A lysine on a loop of the target sits between two antibody glutamates, forming a salt bridge with each. Around it lie acidic loops and strands bearing hydrophobic and aromatic side chains. The target is a DUF5050 domain-containing protein from Butyrivibrio crossotus, possibly just one domain of it, and the binder is an antibody Fv. All structures and binding effects here are computed, with nothing measured.

Target sequence: MGVTAINVERIWLVKDKILYSKADEEKLYIMSIDGNNKELLMDNVEPVQVNSDDTYICILDSKRKVYVIEENGFKYIGEYDIEDNENLMGPDKGNLYFTTFNENGIDVRKISIT

Starting design: VH: QVQLQESGAEVMKPGASVKISCKATGYIFTDYSMEWVKQRPGHGLEWIGEIILIIDIGYYNEKFKGKATFTADTSSNTAYMQLSSLTSEDSAVYYCARKSSKGDYWGQGTTLTVSS VL: DIELTQSPATLSVTPGDSVSLSCRASQSVKSYLHWYQQKSHESPRLLIKYASELASGIPSRFSGSGSGTDFTLSINSVETEDFGMYFCQQNYDALLTFGGGTKLEIK

Folding the sequences together gives this model.
Amino acid sequence: MGVTAINVERIWLVKDKILYSKADEEKLYIMSIDGNNKELLMDNVEPVQVNSDDTYICILDSKRKVYVIEENGFKYIGEYDIEDNENLMGPDKGNLYFTTFNENGIDVRKISIT
Amino acid sequence: QVQLQESGAEVMKPGASVKISCKATGYIFTDYSMEWVKQRPGHGLEWIGEIILIIDIGYYNEKFKGKATFTADTSSNTAYMQLSSLTSEDSAVYYCARKSSKGDYWGQGTTLTVSS
Amino acid sequence: DIELTQSPATLSVTPGDSVSLSCRASQSVKSYLHWYQQKSHESPRLLIKYASELASGIPSRFSGSGSGTDFTLSINSVETEDFGMYFCQQNYDALLTFGGGTKLEIK
């Protein structure tokens, strides 16, 4: 199990919003840059990485799940498993990319979000 | 060892302001938010809010907006809560806390008495 | 706001008794419900996290159960050091709230 302890505060900037993970709460909040509109975005998640583009927000949790949210309206799209030793790249143009470093370079696994 | 040391008891008159400090030791100060809790006899525990130290932003329970203001000094690892326009309703014990699944740490409490 | 209602308000028992304390949420908090103990003249101490997970250093006579809106803290064979106040607290919502508390006192 590639569990990364989420024992510290984490933030990510997504356009004009802040995504916020309070240490060890198993939740992800979203709020205005000034902090005034803090809301629960997702529960039962231990976020360790957030990637986004103009369309999607992708959240990697410590349990090797990738959750995808459509940025407009913050609509939950789905979840995907990430393999041991894969790294989350993307989203980009409707796809997720998972990369693995090995002796021959970088392998890439592509997943269509929809 | 994580420790939170609050400032000493305060006796204040109505209309005044007070600033309660909470000095943190034993961990990286900005890795965790600092929370503030009010305890008044007969009213239990009330969450006042938190300061998210990594971005220096306070989030307040609506009941305490305009009453409480959170600040911090990262060079001294000290969080502050200022209470303004004091009334007798503000007489309470105030705690700072760093709450997490790996350890829940509380200050010793600061007793505030507001009397004329 | 998510209101937490604790019952009973006071529970008078003899050491050695086993007891259960109730906390009811006004809406589901899933498992984001935690229990605190506060002894006289002390700060609150975390007992149970996430409804049922024993906090570090807490004796095994304490246990928690429940999910959603109904939660129970159980103390098997109450010891003299267990008397004091017990609070539930939810952090499901961005606004954290506490229950009104249950006083556990010696009969």
């Amino acid at each position: 199990m590639g569990v990364t302890a989420i024992n510290v505060e984490r933030i990510w900037l997504v356009k004009d919003k802040i995504l916020y993970s309070k240490a060890d709460e198993e939740k992800l909040y979203i709020m205005s840059i000034d902090g005034n509109n803090k809301e629960l975005l997702m529960d039962n998640v231990e976020p360790v990485q957030v990637n986004s583009d103009d369309t999607y927000i992708c959240i990697l949790d410590s349990k090797r799940k990738v959750y995808v949210i459509e940025e407009n309206g913050f609509k939950y799209i789905g979840e995907y498993d990430i393999e041991d030793n894969e790294n989350l790249m993307g989203p980009d143009k409707g796809n997720l990319y998972f990369t693995t470093f090995n002796e021959n370079g970088i392998d890439v696994r592509k997943i269509s979000i929809t | 060892q994580v420790q939170l040391q609050e400032s000493g008891a305060e006796v204040m008159k109505p209309g005044a302001s007070v600033k309660i400090s909470c000095k943190a030791t034993g961990y990286i100060f900005t890795d965790y938010s600092m929370e503030w809790v009010k305890q008044r006899p007969g009213h239990g525990l009330e969450w006042i809010g938190e300061i998210i130290l990594i971005i220096d932003i306070g989030y307040y329970n609506e009941k305490f907006k305009g009453k409480a203001t959170f600040t911090a000094d990262t060079s001294s690892n000290t969080a502050y809560m200022q209470l303004s326009s004091l009334t007798s309703e503000d007489s309470a014990v105030y705690y700072c806390a760093r709450k997490s699944s790996k350890g829940d740490y509380w200050g010793q409490g600061t007793t505030l008495t507001v009397s004329s | 706001d998510i209101e937490l209602t604790q019952s009973p308000a006071t529970l008078s028992v003899t050491p050695g008794d086993s007891v259960s304390l109730s906390c009811r949420a006004s809406q589901s908090v899933k498992s984001y419900l935690h229990w605190y103990q506060q002894k006289s003249h002390e700060s609150p101490r975390l007992l149970i996290k996430y409804a049922s997970e024993l906090a570090s250093g807490i004796p095994s006579r304490f246990s928690g159960s429940g999910s959603g809106t109904d939660f129970t803290l159980s103390i098997n064979s109450v010891e003299t050091e267990d008397f004091g106040m017990y609070f539930c607290q939810q952090n499901y919502d961005a606004l954290l709230t506490f229950g009104g508390g249950t006083k556990l006192e010696i009969k």

The prefixes H: and L: mark the antibody's heavy and light chains, each numbered sequentially. Unprefixed residues, such as that lysine, Lys22, belong to the target. Each trial modifies the parent, meaning the best design so far.

## Trial 1: Two heavy-chain loops

Methionine goes in place of H:Ile55, which rests against Ile11, and tyrosine in place of H:Ser101, which touches Asp24. The predicted effect on binding is strongly unfavorable. The variant has no reliable bound structure, so its contacts are unknown. Either longer side chain might crowd the interface.

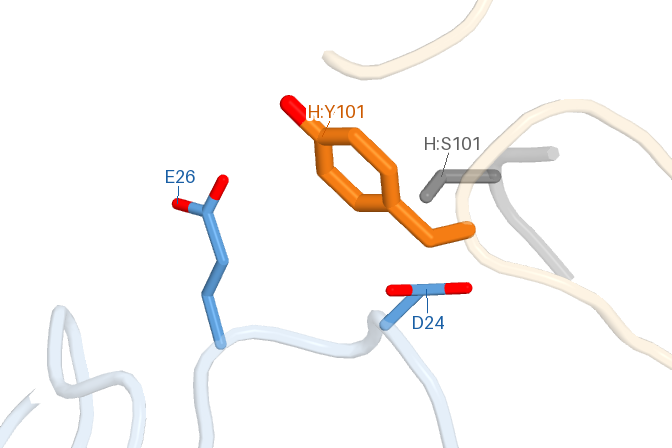
Tyrosine in place of H:Ser101, overlaid on the parent's pose near Asp24 and Glu26, with the old side chain gray, the new one orange and target residues blue. Dashes in these pictures mark polar contacts in a single prediction; some don't hold up in repeat predictions, and the text doesn't count them.

## Trial 2: Both chains together

This trial puts tyrosine in place of H:Ile57 and asparagine in place of H:Ser101, which contact Asp34 and Asp24 respectively. Aspartate replaces L:Asn91, whose backbone hydrogen-bonds to Lys27, and tryptophan replaces L:Ala94, which nestles against Tyr29 and Lys38.

Of parent and variant, the better predicted binder is the parent, by far. No dependable pose emerges. Tryptophan may not fit an alanine's space, though any of the four could contribute.

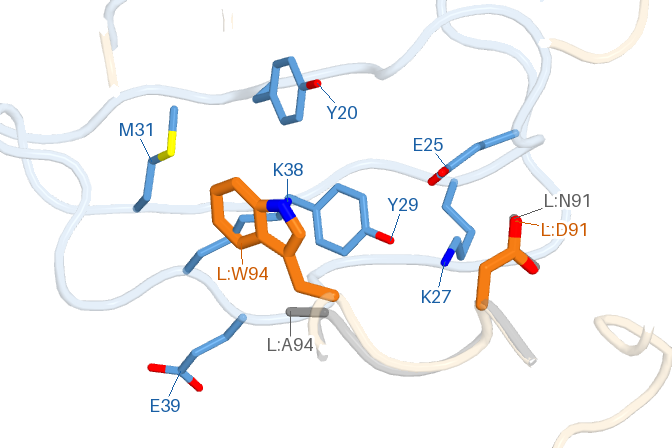
Tryptophan in place of L:Ala94 and aspartate in place of L:Asn91, overlaid on the parent's pose near Lys27, Tyr29 and Lys38.

## Trial 3: Trading rings

Tryptophan goes in place of H:Asp31, which touches Val8 and shares a backbone hydrogen bond with Glu9. Valine replaces L:Tyr92, which lies against Leu40 and Asp43 and hydrogen-bonds to the latter. The prediction in brief: a neutral change, so the parent stays.

Tryptophan keeps the Val8 contact without the Glu9 bond, while valine only grazes Lys27 and Leu40. L:Tyr32 loses its bonds to the target backbone and L:Lys30 its packing against Asp43, but H:Ser33 gains a hydrogen bond to Tyr20. The contacts do not explain why these losses cost so little.

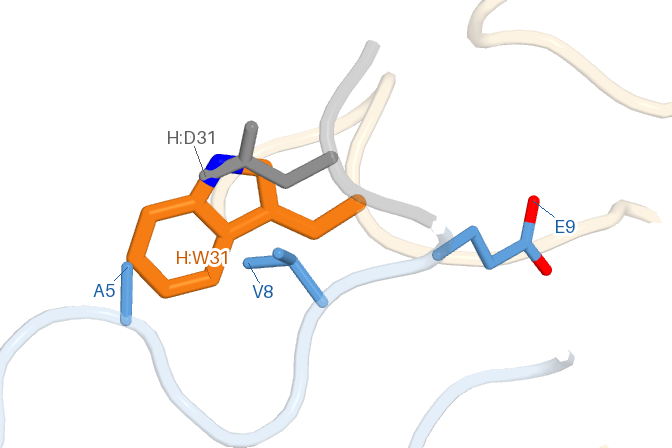
Tryptophan in place of H:Asp31, with Ala5, Val8 and Glu9.

## Trial 4: Polar replacements

Arginine goes in place of H:Tyr32, which touches Ala23 and hydrogen-bonds to the Asn7 backbone, and histidine in place of L:Tyr50, which bonds to the backbones of Asp24 and Glu25. Serine replaces H:Ile57 beside Asp34, and glutamate replaces L:Ala94 beside Tyr29 and Lys38.

The set is likely a large setback, and the complex cannot be modelled with confidence. Arginine and histidine can donate hydrogen bonds, but may lack the geometry to reproduce those of the tyrosines.

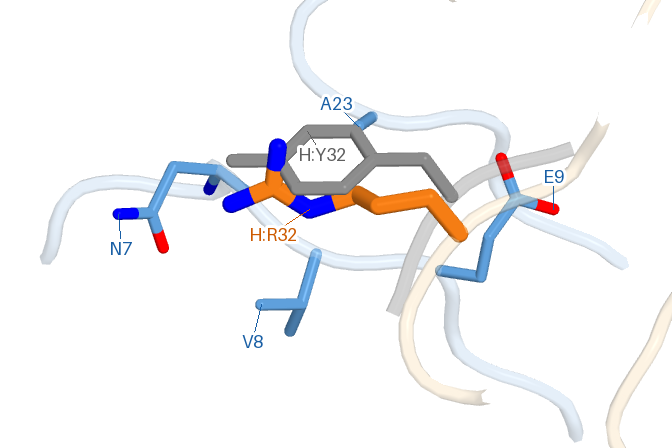
Arginine in place of H:Tyr32, overlaid on the parent's pose near Asn7, Val8, Glu9 and Ala23.

## Trial 5: Aromatics in CDR-H2

Phenylalanine goes in place of H:Ile55 and tyrosine in place of H:Ile57, which touch Ile11 and Asp34 respectively. Isoleucine replaces H:Asp31 by Val8 and Glu9, and arginine replaces L:Lys30, the salt-bridge partner of Asp43.

Evaluated for binding, the set gets a strongly unfavorable computed call. Its placement on the target is uncertain. Two new rings in one loop may be too bulky, but they are not tested alone.

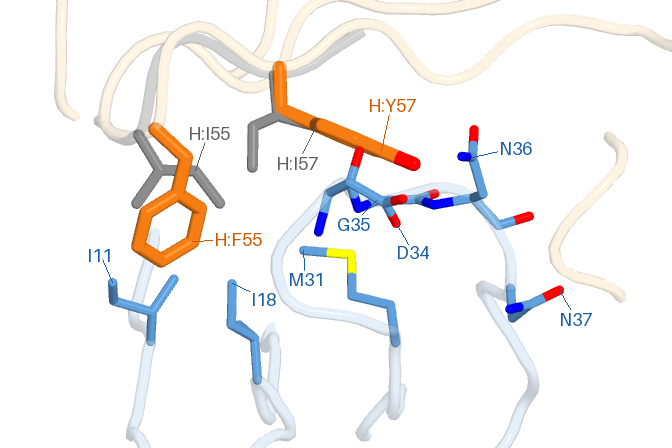
Phenylalanine in place of H:Ile55 and tyrosine in place of H:Ile57, overlaid on the parent's pose near Ile11, Ile18, Met31 and Asp34.

## Trial 6: Close relatives in CDR-H3

Threonine goes in place of H:Ser100, which contacts Asp24, and arginine in place of H:Lys102, which skims Asn7 and Asp24. Of the two designs, the parent is expected to bind far better. No trustworthy contacts are available. Both replacements preserve charge, so size or shape may be the problem.

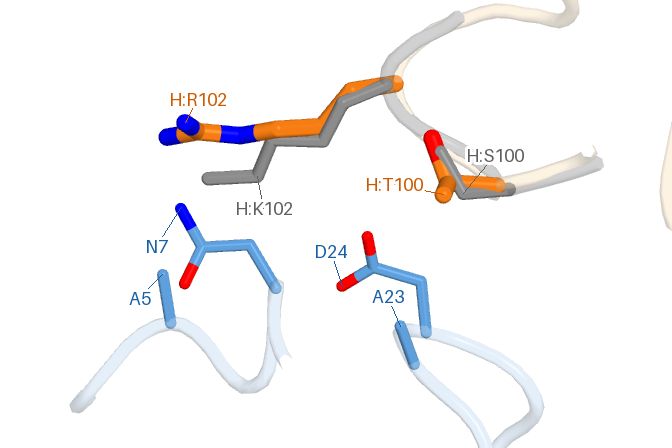
Arginine in place of H:Lys102 and threonine in place of H:Ser100, overlaid on the parent's pose near Asn7, Ala23 and Asp24.

## Trial 7: Beside the acidic loop

Leucine goes in place of H:Lys99, which just reaches Ala23, and arginine in place of L:Tyr50, the backbone partner of Asp24 and Glu25. The computed summary: an improvement, and both replacements carry forward.

L:Arg50 forms a salt bridge with Glu26, H:Leu99 brushes Glu25, and H:Ser33 gains a hydrogen bond to Tyr20. A positive charge plausibly suits this run of three acidic residues, though the leucine may share the credit.

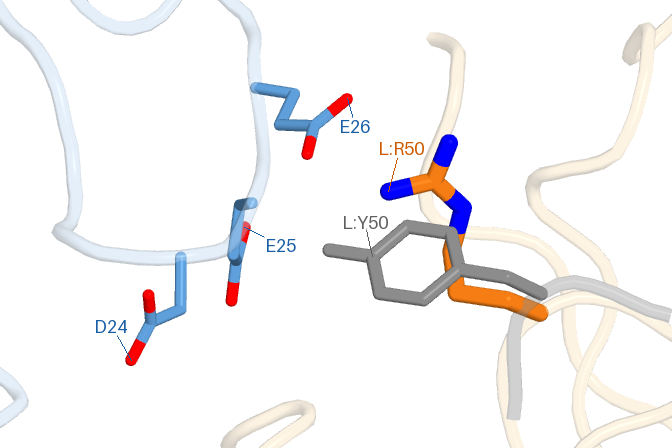
Arginine in place of L:Tyr50, with Asp24, Glu25 and Glu26.

## Trial 8: Packing and charge

Glycine goes in place of H:Ile52, which sits against Tyr20 and Met31, and lysine in place of H:Ile54, which meets Ile11. Glutamate replaces L:Arg50 opposite Glu26, and phenylalanine replaces L:Tyr92 by Leu40 and Asp43.

This is likely a major setback, with no convincing pose. Possible causes include lost hydrophobic packing, repulsion from Glu26 and removal of the hydroxyl available to Asp43.

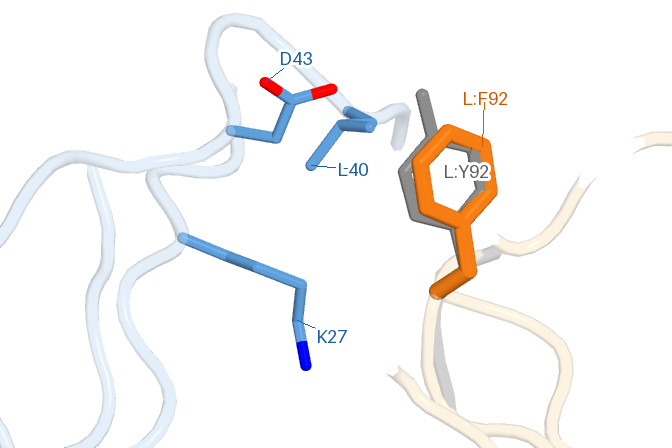
Phenylalanine in place of L:Tyr92, overlaid on the parent's pose near Lys27, Leu40 and Asp43.

## Trial 9: Redistributing aromatics

Threonine goes in place of L:Tyr32, which touches Lys27 and Asp43 and hydrogen-bonds to the backbones of Glu26 and Asn44. Tyrosine replaces L:Arg50, the partner of Glu26; tryptophan replaces H:Tyr59, against Lys38; and leucine replaces L:Asp93, which grazes Tyr29. The predicted effect on binding is unfavorable.

Tryptophan still meets Lys38, but the others make only glancing contact: threonine with Lys27, tyrosine with Asp24 and Glu25, leucine with Tyr29 and Leu40. L:Lys30 also stops packing against Asp43. Threonine is probably too short to do the work of L:Tyr32.

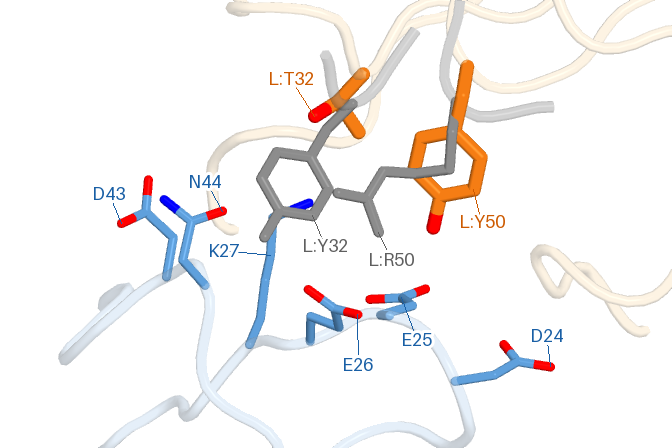
Threonine in place of L:Tyr32 and tyrosine in place of L:Arg50, with Asp24 through Lys27, Asp43 and Asn44.

## Trial 10: A more positive surface

Valine goes in place of H:Glu50, which forms salt bridges with Lys22 and Lys38, and lysine in place of L:Tyr32, which spans Glu26, Lys27, Asp43 and Asn44. Between parent and variant, the prediction heavily favors the parent. The variant finds no clear binding position. Valine cannot pair with the target's lysines, which may compound the loss of the tyrosine.

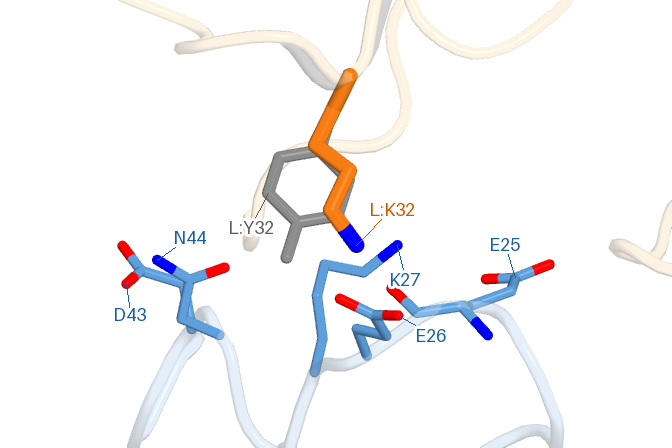
Lysine in place of L:Tyr32, overlaid on the parent's pose near Glu26, Lys27, Asp43 and Asn44.

## Trial 11: CDR-L2 and CDR-L3

Tyrosine goes in place of L:Arg50, which pairs with Glu26. Glutamine replaces L:Ala55, proline L:Leu95 and isoleucine L:Leu96, all positions without steady target contact. The prediction in sum: a large setback.

The modelled complex is too uncertain to read. Beyond the loss of the arginine, proline might distort CDR-L3, whose neighboring residues do touch the target.

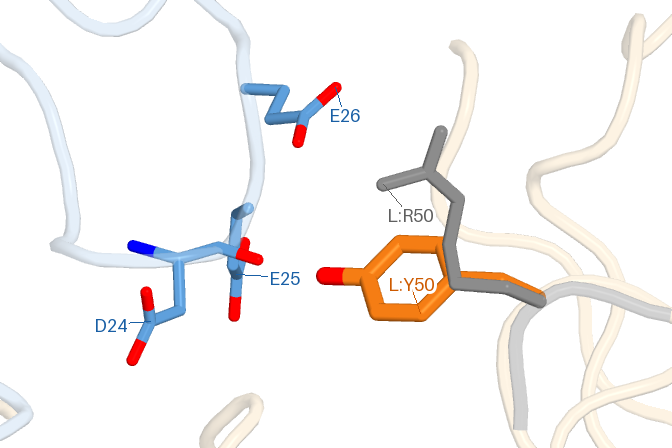
Tyrosine in place of L:Arg50, overlaid on the parent's pose near Asp24, Glu25 and Glu26.

## Trial 12: Two leucines

Leucine goes in place of both L:Tyr32, which bonds to the Glu26 and Asn44 backbones, and L:Arg50, which pairs with the Glu26 side chain. The pair is likely a setback.

L:Leu32 merely brushes Lys27, L:Leu50 makes no lasting contact, and L:Tyr92 loses its hold on Asp43. This polar patch seems to prefer side chains that can hydrogen-bond.

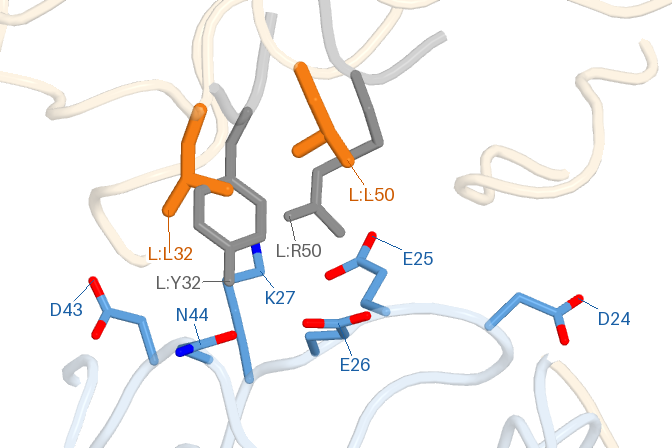
Leucine in place of L:Tyr32 and L:Arg50, with Asp24 through Lys27, Asp43 and Asn44.

## Trial 13: Proline and valine

Proline goes in place of H:Ser33, which hydrogen-bonds to Glu9 and Tyr20, and valine in place of H:Ile57, now against Asp34 and Gly35. The computed call on binding is strongly unfavorable, and no reliable structure results. Serine engages Glu9 through both backbone and side chain, so proline, lacking an amide hydrogen and a hydroxyl, is a plausible cause.

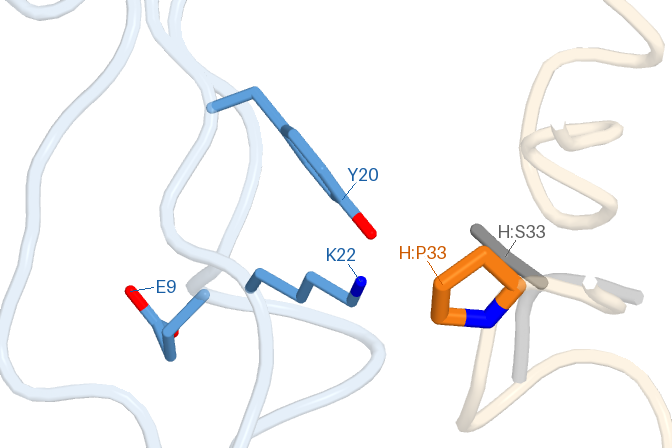
Proline in place of H:Ser33, overlaid on the parent's pose near Glu9, Tyr20 and Lys22.

## Trial 14: The light chain's margins

Glutamine goes in place of L:Ala55, which has no steady target contact, and glycine in place of L:Asp93, which skims Tyr29. Of the two designs, the better predicted binder is the variant, which becomes the parent.

The L:Gly93 backbone hydrogen-bonds to Tyr29, H:Ile55 now reaches Ile18, and the glutamine stays off the interface. Glycine's flexibility may let the loop settle closer, although its effect is not isolated.

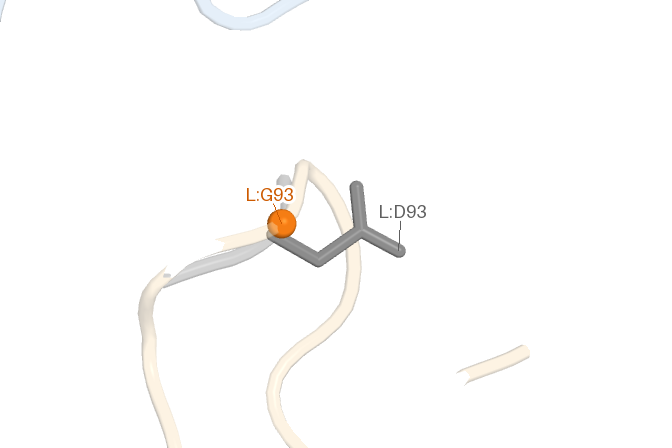
Glycine in place of L:Asp93, with no target residue close enough to be drawn.

## Trial 15: Along CDR-H3

Asparagine goes in place of H:Ser100, now grazing Ala23 and Glu25, and glutamate in place of H:Lys102, now against Asn7. Serine replaces H:Gly103 and isoleucine replaces L:Leu96, neither a steady contact. The predicted result: an improvement, and all four carry forward.

H:Asn100 hydrogen-bonds to the Ala23 backbone and lies against Ala23 and Glu25. H:Glu102 meets Asp24, L:Ile96 brushes Lys22, and H:Ser103 has no regular partner. Meanwhile, L:Arg50 loses its salt bridge and L:Asn91 a backbone bond to Tyr29. The asparagine's fit may outweigh those losses; charge does not explain a glutamate beside Asp24.

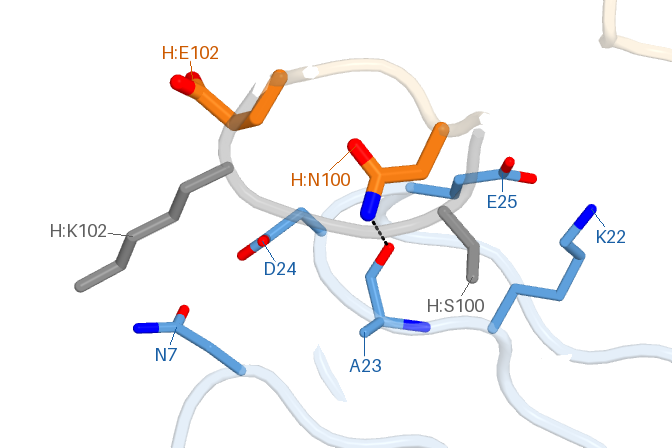
Asparagine in place of H:Ser100 and glutamate in place of H:Lys102, with Asn7 and Lys22 through Glu25.

## Trial 16: Lysine and valine

Lysine goes in place of H:Ile52, which rests on Tyr20 and Met31, and valine in place of L:Tyr92, which contacts Leu40 and Asp43. This is likely a large setback, leaving no credible pose. The same valine is tolerated in trial 3, so suspicion falls on placing a charge against a hydrophobic patch.

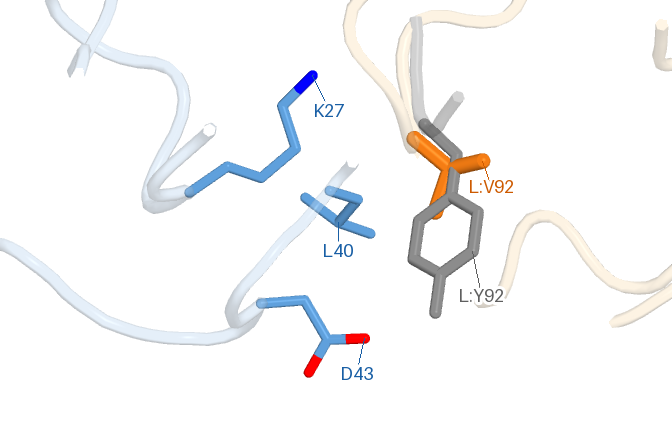
Valine in place of L:Tyr92, overlaid on the parent's pose near Lys27, Leu40 and Asp43.

## What this target wants

The best design combines the replacements from trials 7, 14 and 15. It has a confidently modelled interface and is predicted to bind far better than the start.

Final design: VH: QVQLQESGAEVMKPGASVKISCKATGYIFTDYSMEWVKQRPGHGLEWIGEIILIIDIGYYNEKFKGKATFTADTSSNTAYMQLSSLTSEDSAVYYCARLNSESDYWGQGTTLTVSS VL: DIELTQSPATLSVTPGDSVSLSCRASQSVKSYLHWYQQKSHESPRLLIKRASELQSGIPSRFSGSGSGTDFTLSINSVETEDFGMYFCQQNYGALITFGGGTKLEIK

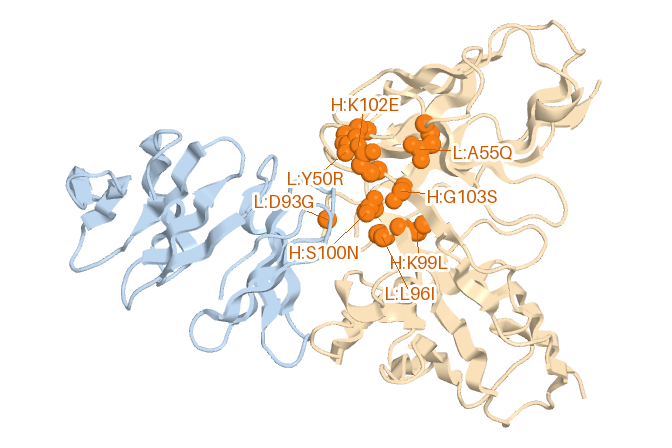
The whole final complex, with the target pale blue, the binder pale orange and side chains that differ from the start as orange spheres.

The predictions favor keeping the original core. Glutamates H:Glu35 and H:Glu50 pair with Lys22, the latter also with Lys38. Hydrophobic H:Ile52 and H:Ile55 cover Tyr20, Met31, Ile11 and Ile18, while small, polar H:Ser33 bonds to Glu9 and Tyr20. H:Tyr32 and L:Tyr32 reach the target backbone, L:Lys30 pairs with Asp43, and compact L:Ala94 fits against Lys38.

The predicted gains come around that core, always in combinations: H:Asn100 at the acidic loop, flexible L:Gly93 by Tyr29, and L:Arg50 with H:Leu99, although the arginine's salt bridge does not persist.

The predictions disfavor designs that put glycine, lysine or rings in place of the CDR-H2 isoleucines, remove H:Glu50 or L:Tyr32, enlarge L:Ala94, or bring proline into contacting loops. Since every trial changes several residues, each of these single-position lessons remains an inference.